Target, an addiction module antidote protein from an unclassified Bradyrhizobium: MSDRKADAKLFRDNPEAIAAYLSDAFEENDIDVILMAMNRVMRAQNVQALARESGLRRDKLYVTFSGETEPFLYRVMALLNALGVGLTVKARPPRPIPPRPKLGRPRKRSAGAPVD

Starting antibody Fv: VH: QVQLVESGGGVVRPGRSLRLSCAASGFTISENNFNWVRQAPGKGLEWVAYIVSKVDLIYYRDSVKGRFTISRDDSKNTLYLQMNSLRTEDTAVYYCARFPKYRYYGGQLEPQEEVWGLGTTVTVSS VL: DIVMTQSPLSLSVTPGEPASISCRSSQSLVKFNRKTKLDWYLQKPGHSPQLLIYLVSNRASGVPDRFSGSGSGTEYTLKISRVEAEDVGVYYCMQSRNGQPTFGQGTKLEIK

The site is largely helical. It combines a hydrophobic patch (Tyr21, Ala25, Val33, Met36, Ala37) with many acidic residues, including Asp24, Glu28, Asp30, Asp32 and, on a separate loop, Glu68.

Numbering runs sequentially along each chain. Antibody residues are marked VH or VL, and unmarked residues belong to the target. Every structure and every effect on binding here is a computational prediction, not a measurement. Each step mutates the working design, the best one so far.

## Step 1: Two asparagines

VH p.Asn33Asp + VL p.Asn98Ile underperforms in silico and is dropped. In CDR-H1, VH Asn33 hydrogen-bonds to Glu28, whereas aspartate sets a negative charge beside that acid. In CDR-L3, isoleucine trades a hydrogen bond to Glu68 for packing against Asp32. Charge repulsion is a plausible cause, but the pose shifts and either mutation could contribute.

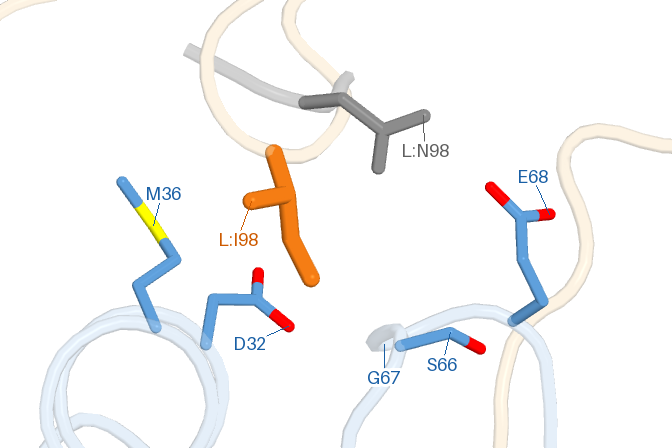
VL p.Asn98Ile, with the old side chain in gray, the new in orange, and target residues including Asp32 and Glu68 in blue. Only one of the repeated predictions is pictured each time, with dashes for its possible hydrogen bonds; some don't hold up in repeat predictions, and the text doesn't count them.

## Step 2: CDR-H2 and CDR-L3

VH p.Val55Thr + VL p.Asn98Leu gives a large predicted loss, so the starting design stays. VH Val55 rests against Tyr21, Asp24 and Ala25, and its backbone hydrogen-bonds to Tyr21 and Arg40. Threonine would bring a hydroxyl to this partly nonpolar spot, and leucine lacks the polar amide of VL Asn98. The mutant cannot be placed reliably on the target, so both explanations are conjecture.

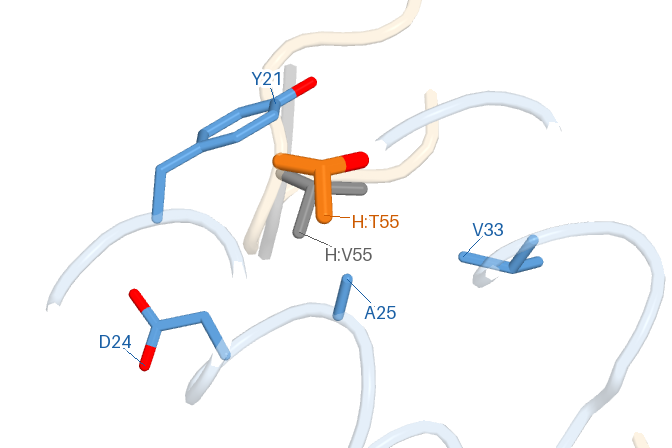
VH p.Val55Thr with Tyr21, Asp24, Ala25 and Val33.

## Step 3: Two VL arginines

With VL p.Arg34Tyr + VL p.Arg97Lys, computed binding holds about level, and neither mutation is kept. Tyrosine reaches Ile31, where VL Arg34 has no stable contact. Lysine gives up the salt bridge from VL Arg97 to Glu68 and only grazes Asp32. The changes may cancel, or each may matter little.

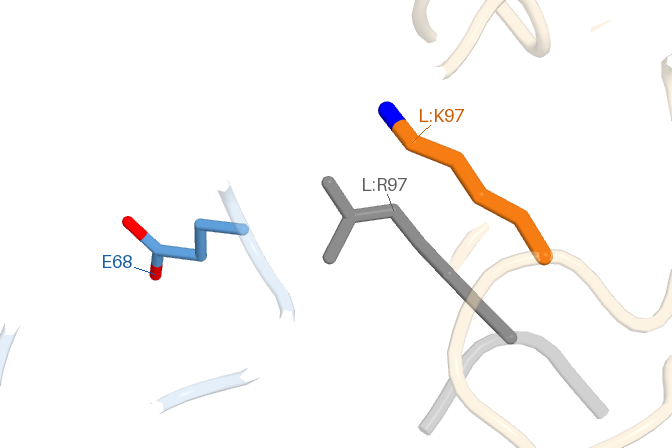
VL p.Arg97Lys with Glu68.

## Step 4: Phenylalanines in VH

VH p.Asn33Phe + VH p.Tyr104Phe performs much like the working design in silico and is set aside. VH Phe33 exchanges the hydrogen bond to Glu28 for nonpolar contact with Val33, possibly an even trade. In CDR-H3, VH Phe104 leaves Asp30 and just brushes Asn29.

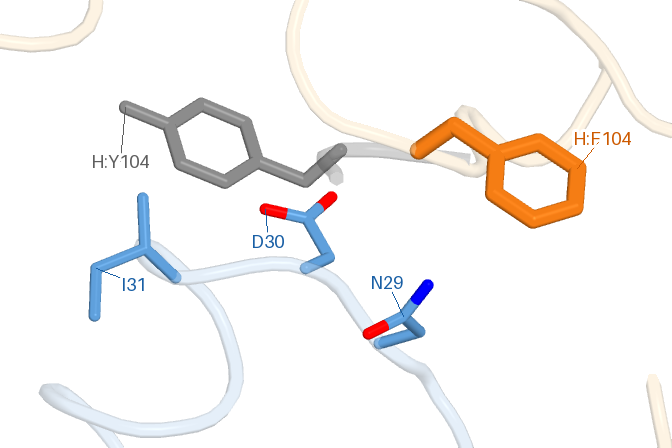
VH p.Tyr104Phe with Asn29, Asp30 and Ile31.

## Step 5: Leucine at VH 55

VH p.Val55Leu brings a predicted gain and enters the working design. Leucine keeps valine's backbone hydrogen bonds and meets the same Tyr21, Asp24 and Ala25, so its partners alone do not explain the result. A somewhat longer aliphatic chain may fill the space better. The pose also moves: VL Arg34 gains contact with Ile31 and a salt bridge to Asp32, while VL Phe32 loses packing.

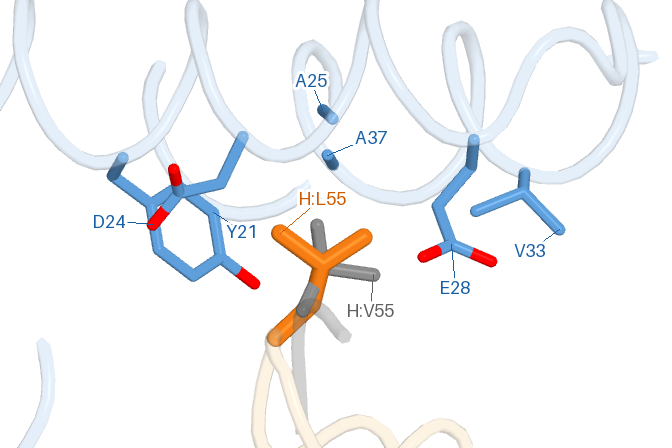
VH p.Val55Leu among target residues including Tyr21, Asp24 and Ala25.

## Step 6: CDR-H2 and CDR-H3

VH p.Leu55Tyr + VH p.Glu110Val sends computed binding sharply down, and the pair is discarded. Tyrosine puts a bulky ring where leucine packs against the target helix, while VH Glu110 has no lasting target contact to lose. Suspicion falls on the tyrosine, but no trustworthy pose emerges, and this step cannot separate the two.

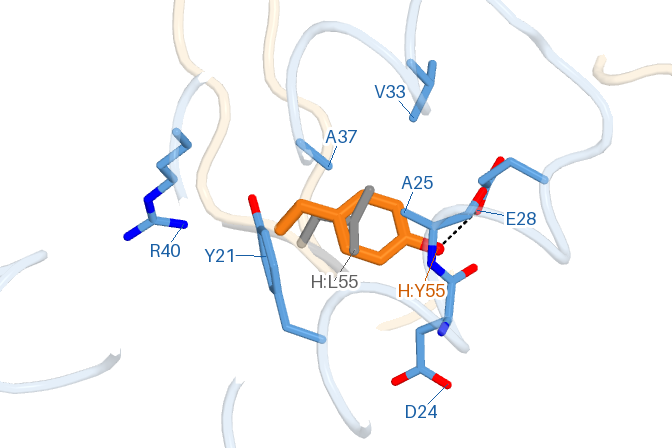
VH p.Leu55Tyr with target residues including Tyr21, Asp24, Ala25 and Arg40.

## Step 7: Isoleucine at VL 32

VL p.Phe32Ile leaves predicted binding essentially unchanged and is not adopted. In the working design, this CDR-L1 ring only skims Glu68 and Glu70, and isoleucine touches Thr69 and Glu70 just as lightly. Elsewhere, VH Leu57 loses contact with Met36. The ring appears dispensable in this pose.

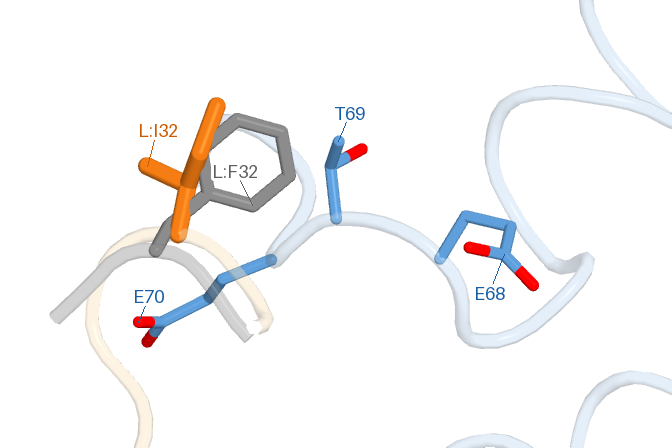
VL p.Phe32Ile beside Glu68, Thr69 and Glu70.

## Step 8: Tyrosine at VH 55

VH p.Leu55Tyr alone underperforms by a wide margin in silico, so leucine stays. Tyrosine retains leucine's contacts, extends to Glu28 and Val33, and hydrogen-bonds to the Asp24 backbone. Those additions do not explain a loss. The ring may be too large, since the pose shifts and VH Lys54 comes away from Asp24. This mutation is sufficient for a drop like that of step 6, and it shows that more contacts need not mean a better fit.

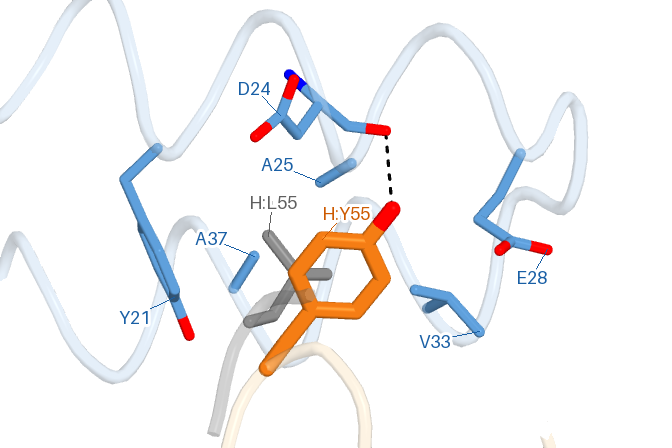
VH p.Leu55Tyr with target residues including Asp24, Glu28 and Val33.

## Step 9: Threonine at VL 97

VL p.Arg97Thr makes no clear difference to computed binding, and arginine remains. The salt bridge to Glu68 disappears, and threonine finds no regular partner. As in step 3, that bridge seems expendable, perhaps because water competes well for both charges.

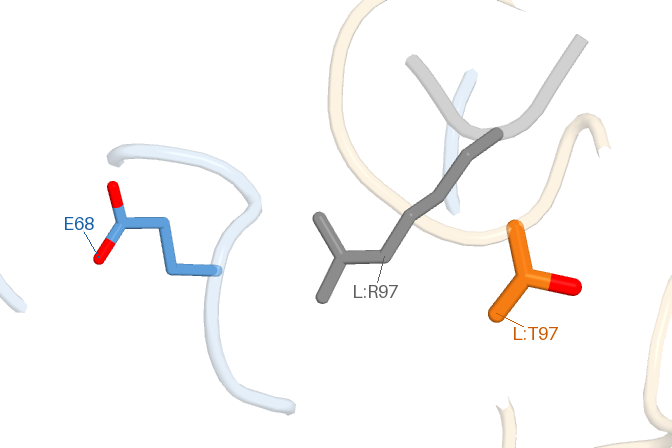
VL p.Arg97Thr with Glu68.

## Step 10: Lysine at VH 103

VH p.Arg103Lys is about neutral in silico and is not carried forward. The arginine makes only glancing contact with Asn29, and lysine makes none that persists. Keeping the charge at such a marginal position probably disturbs little.

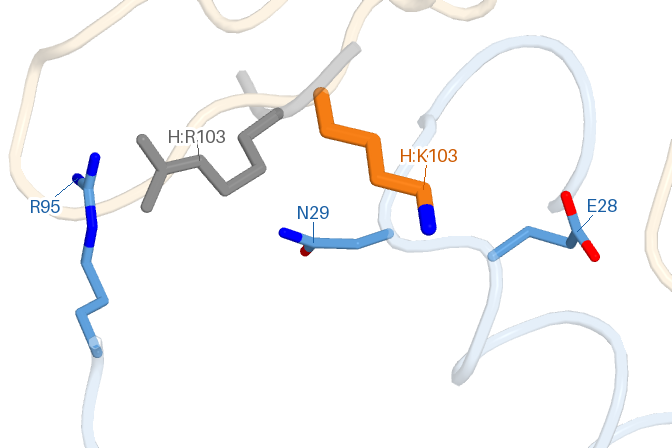
VH p.Arg103Lys with Glu28, Asn29 and Arg95.

## Step 11: CDR-H1 and CDR-H2

VH p.Asn33Tyr + VH p.Val52Ile outperforms the working design in silico, and both mutations join VH Leu55. VH Tyr33 preserves the hydrogen bond to Glu28 and adds packing against Glu28 and Val33, combining what asparagine and phenylalanine offer separately. At VH 52, the contact moves from Glu28 to Val33, a natural partner for isoleucine.

As the pose adjusts, VH Lys54 forms a salt bridge with Glu28, and VL Lys37 loses one with Asp30. Closer packing around Glu28 and Val33 may explain the result, but the credit belongs to the pair.

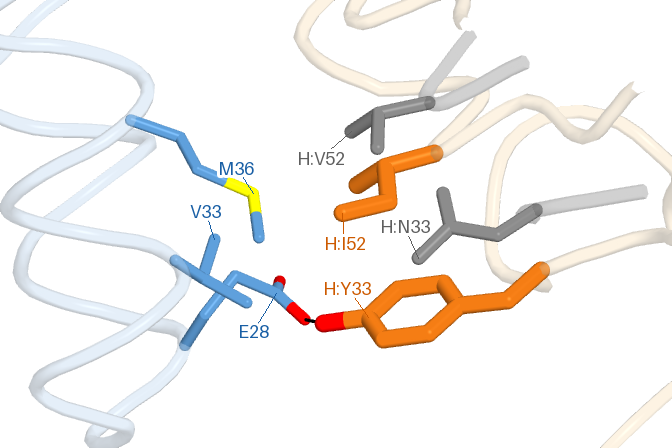
VH p.Asn33Tyr + VH p.Val52Ile with Glu28, Val33 and Met36.

## Step 12: Neighbors in CDR-L3

VL p.Asn98Thr + VL p.Gly99Pro yields no appreciable predicted change and is left out. By now VL Asn98 scarcely reaches Gly67 and Glu68, and VL Gly99 has no firm contact. Neither replacement engages the target. The bridge from VH Lys54 to Glu28 is lost without evident cost, which suggests it is not essential.

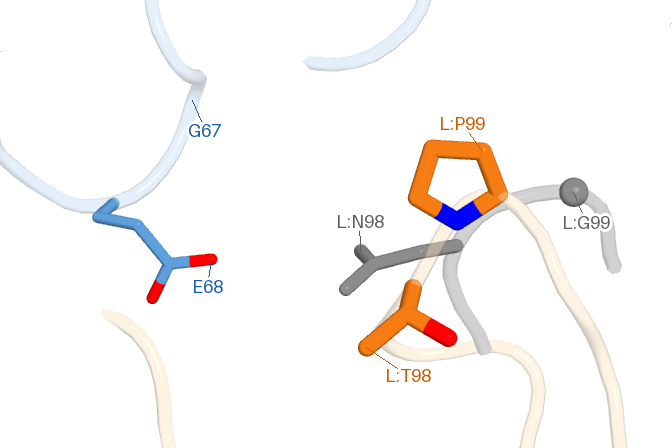
VL p.Asn98Thr + VL p.Gly99Pro with Gly67 and Glu68.

## Step 13: Glycine at VH 33

With VH p.Tyr33Gly, computed binding goes down, so tyrosine is retained. Removing the side chain removes its hydrogen bond and its packing with Glu28 and Val33. VH Lys101 also loses its salt bridge to Glu28, and VH Leu57 parts from Ala37. The tyrosine thus seems to support neighboring contacts too, although a comparison with glycine does not establish its share of step 11.

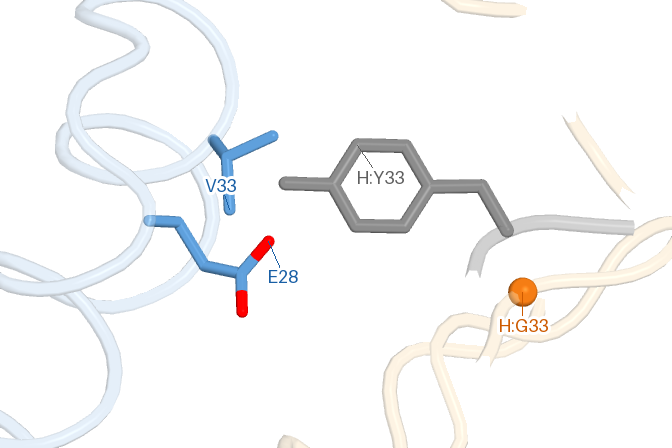
VH p.Tyr33Gly with Glu28 and Val33.

## Step 14: Phenylalanine at VL 101

VL p.Pro101Phe roughly ties with the working design in silico and is passed over. Neither residue holds a target contact from this CDR-L3 position, which probably explains the tolerance. The pose shifts, bringing VL Phe32 against Pro71.

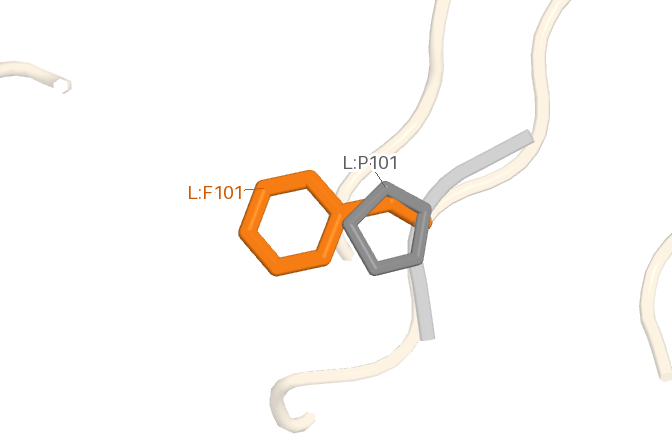
VL p.Pro101Phe, with no target residue near enough to draw.

## Step 15: Aspartate at VH 107

After VH p.Gly107Asp, computed binding stays about the same, and glycine is kept. Neither residue consistently meets the target. An added negative charge appears tolerable here, presumably because it stays clear of the target's acids.

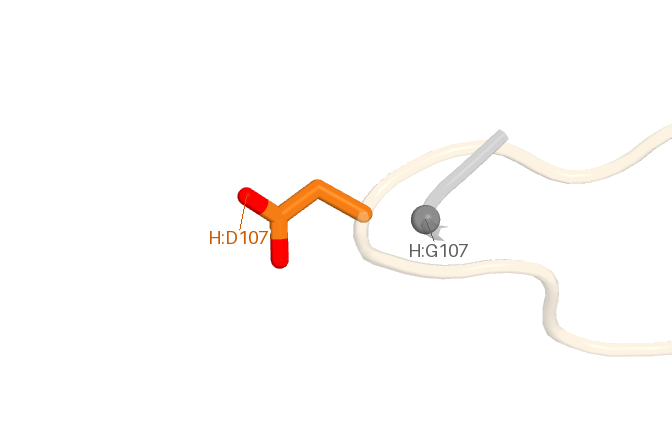
VH p.Gly107Asp, with the old binder laid onto the new pose and no target residue close enough to show.

## Step 16: Isoleucine at VL 34

VL p.Arg34Ile has little predicted effect and is not taken up. The contacts that VL Arg34 gains in step 5 are no longer steady in the working design, and isoleucine makes none, so there is apparently little to lose.

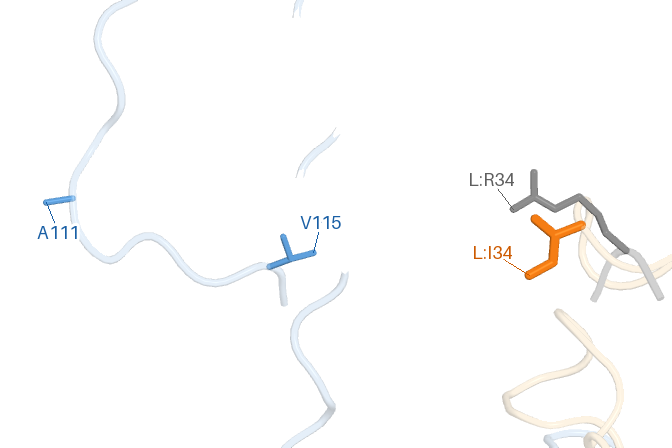
VL p.Arg34Ile with Ala111 and Val115.

## What the predictions favor

The best design carries VH p.Asn33Tyr + VH p.Val52Ile + VH p.Val55Leu. It far outperforms the start in silico, and its interface is modelled with confidence.

Final sequence: VH: QVQLVESGGGVVRPGRSLRLSCAASGFTISENYFNWVRQAPGKGLEWVAYIISKLDLIYYRDSVKGRFTISRDDSKNTLYLQMNSLRTEDTAVYYCARFPKYRYYGGQLEPQEEVWGLGTTVTVSS VL: DIVMTQSPLSLSVTPGEPASISCRSSQSLVKFNRKTKLDWYLQKPGHSPQLLIYLVSNRASGVPDRFSGSGSGTEYTLKISRVEAEDVGVYYCMQSRNGQPTFGQGTKLEIK

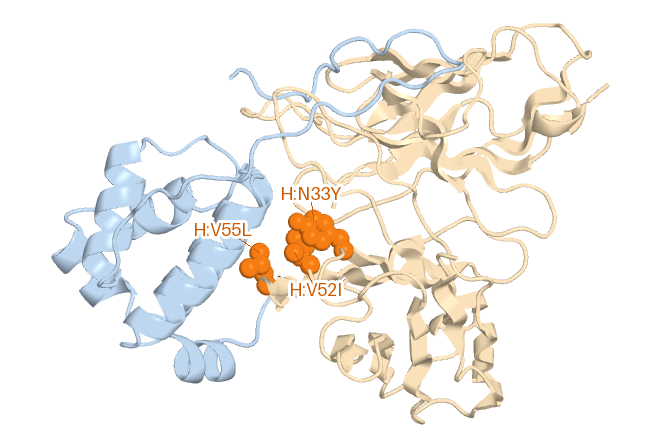
The final complex, with the target in pale blue, the binder in pale orange, and side chains that differ from the start as orange spheres.

The predictions favor well-fitted VH side chains on the helical patch. VH 55 does best with leucine against Tyr21, Asp24 and Ala25. Tyrosine at VH 33, able both to pack and to hydrogen-bond to Glu28, is favored together with isoleucine at VH 52 against Val33. VH Leu57 and VH Tyr59 extend the packing over Met36.

Lysines meet the acids in the model: VH Lys54 and VH Lys101 pair with Glu28, while VL Lys31, VL Lys35 and VL Lys37 gather at Asp32. None is mutated, so their importance is inferred from contacts. VL 32, VL 34, VL 97 and VH 103 tolerate the replacements tried without benefit.

The predictions argue against tyrosine at VH 55 and glycine at VH 33. Less certainly, since the evidence comes from paired mutations, they also discourage threonine at VH 55 and an acid facing Glu28.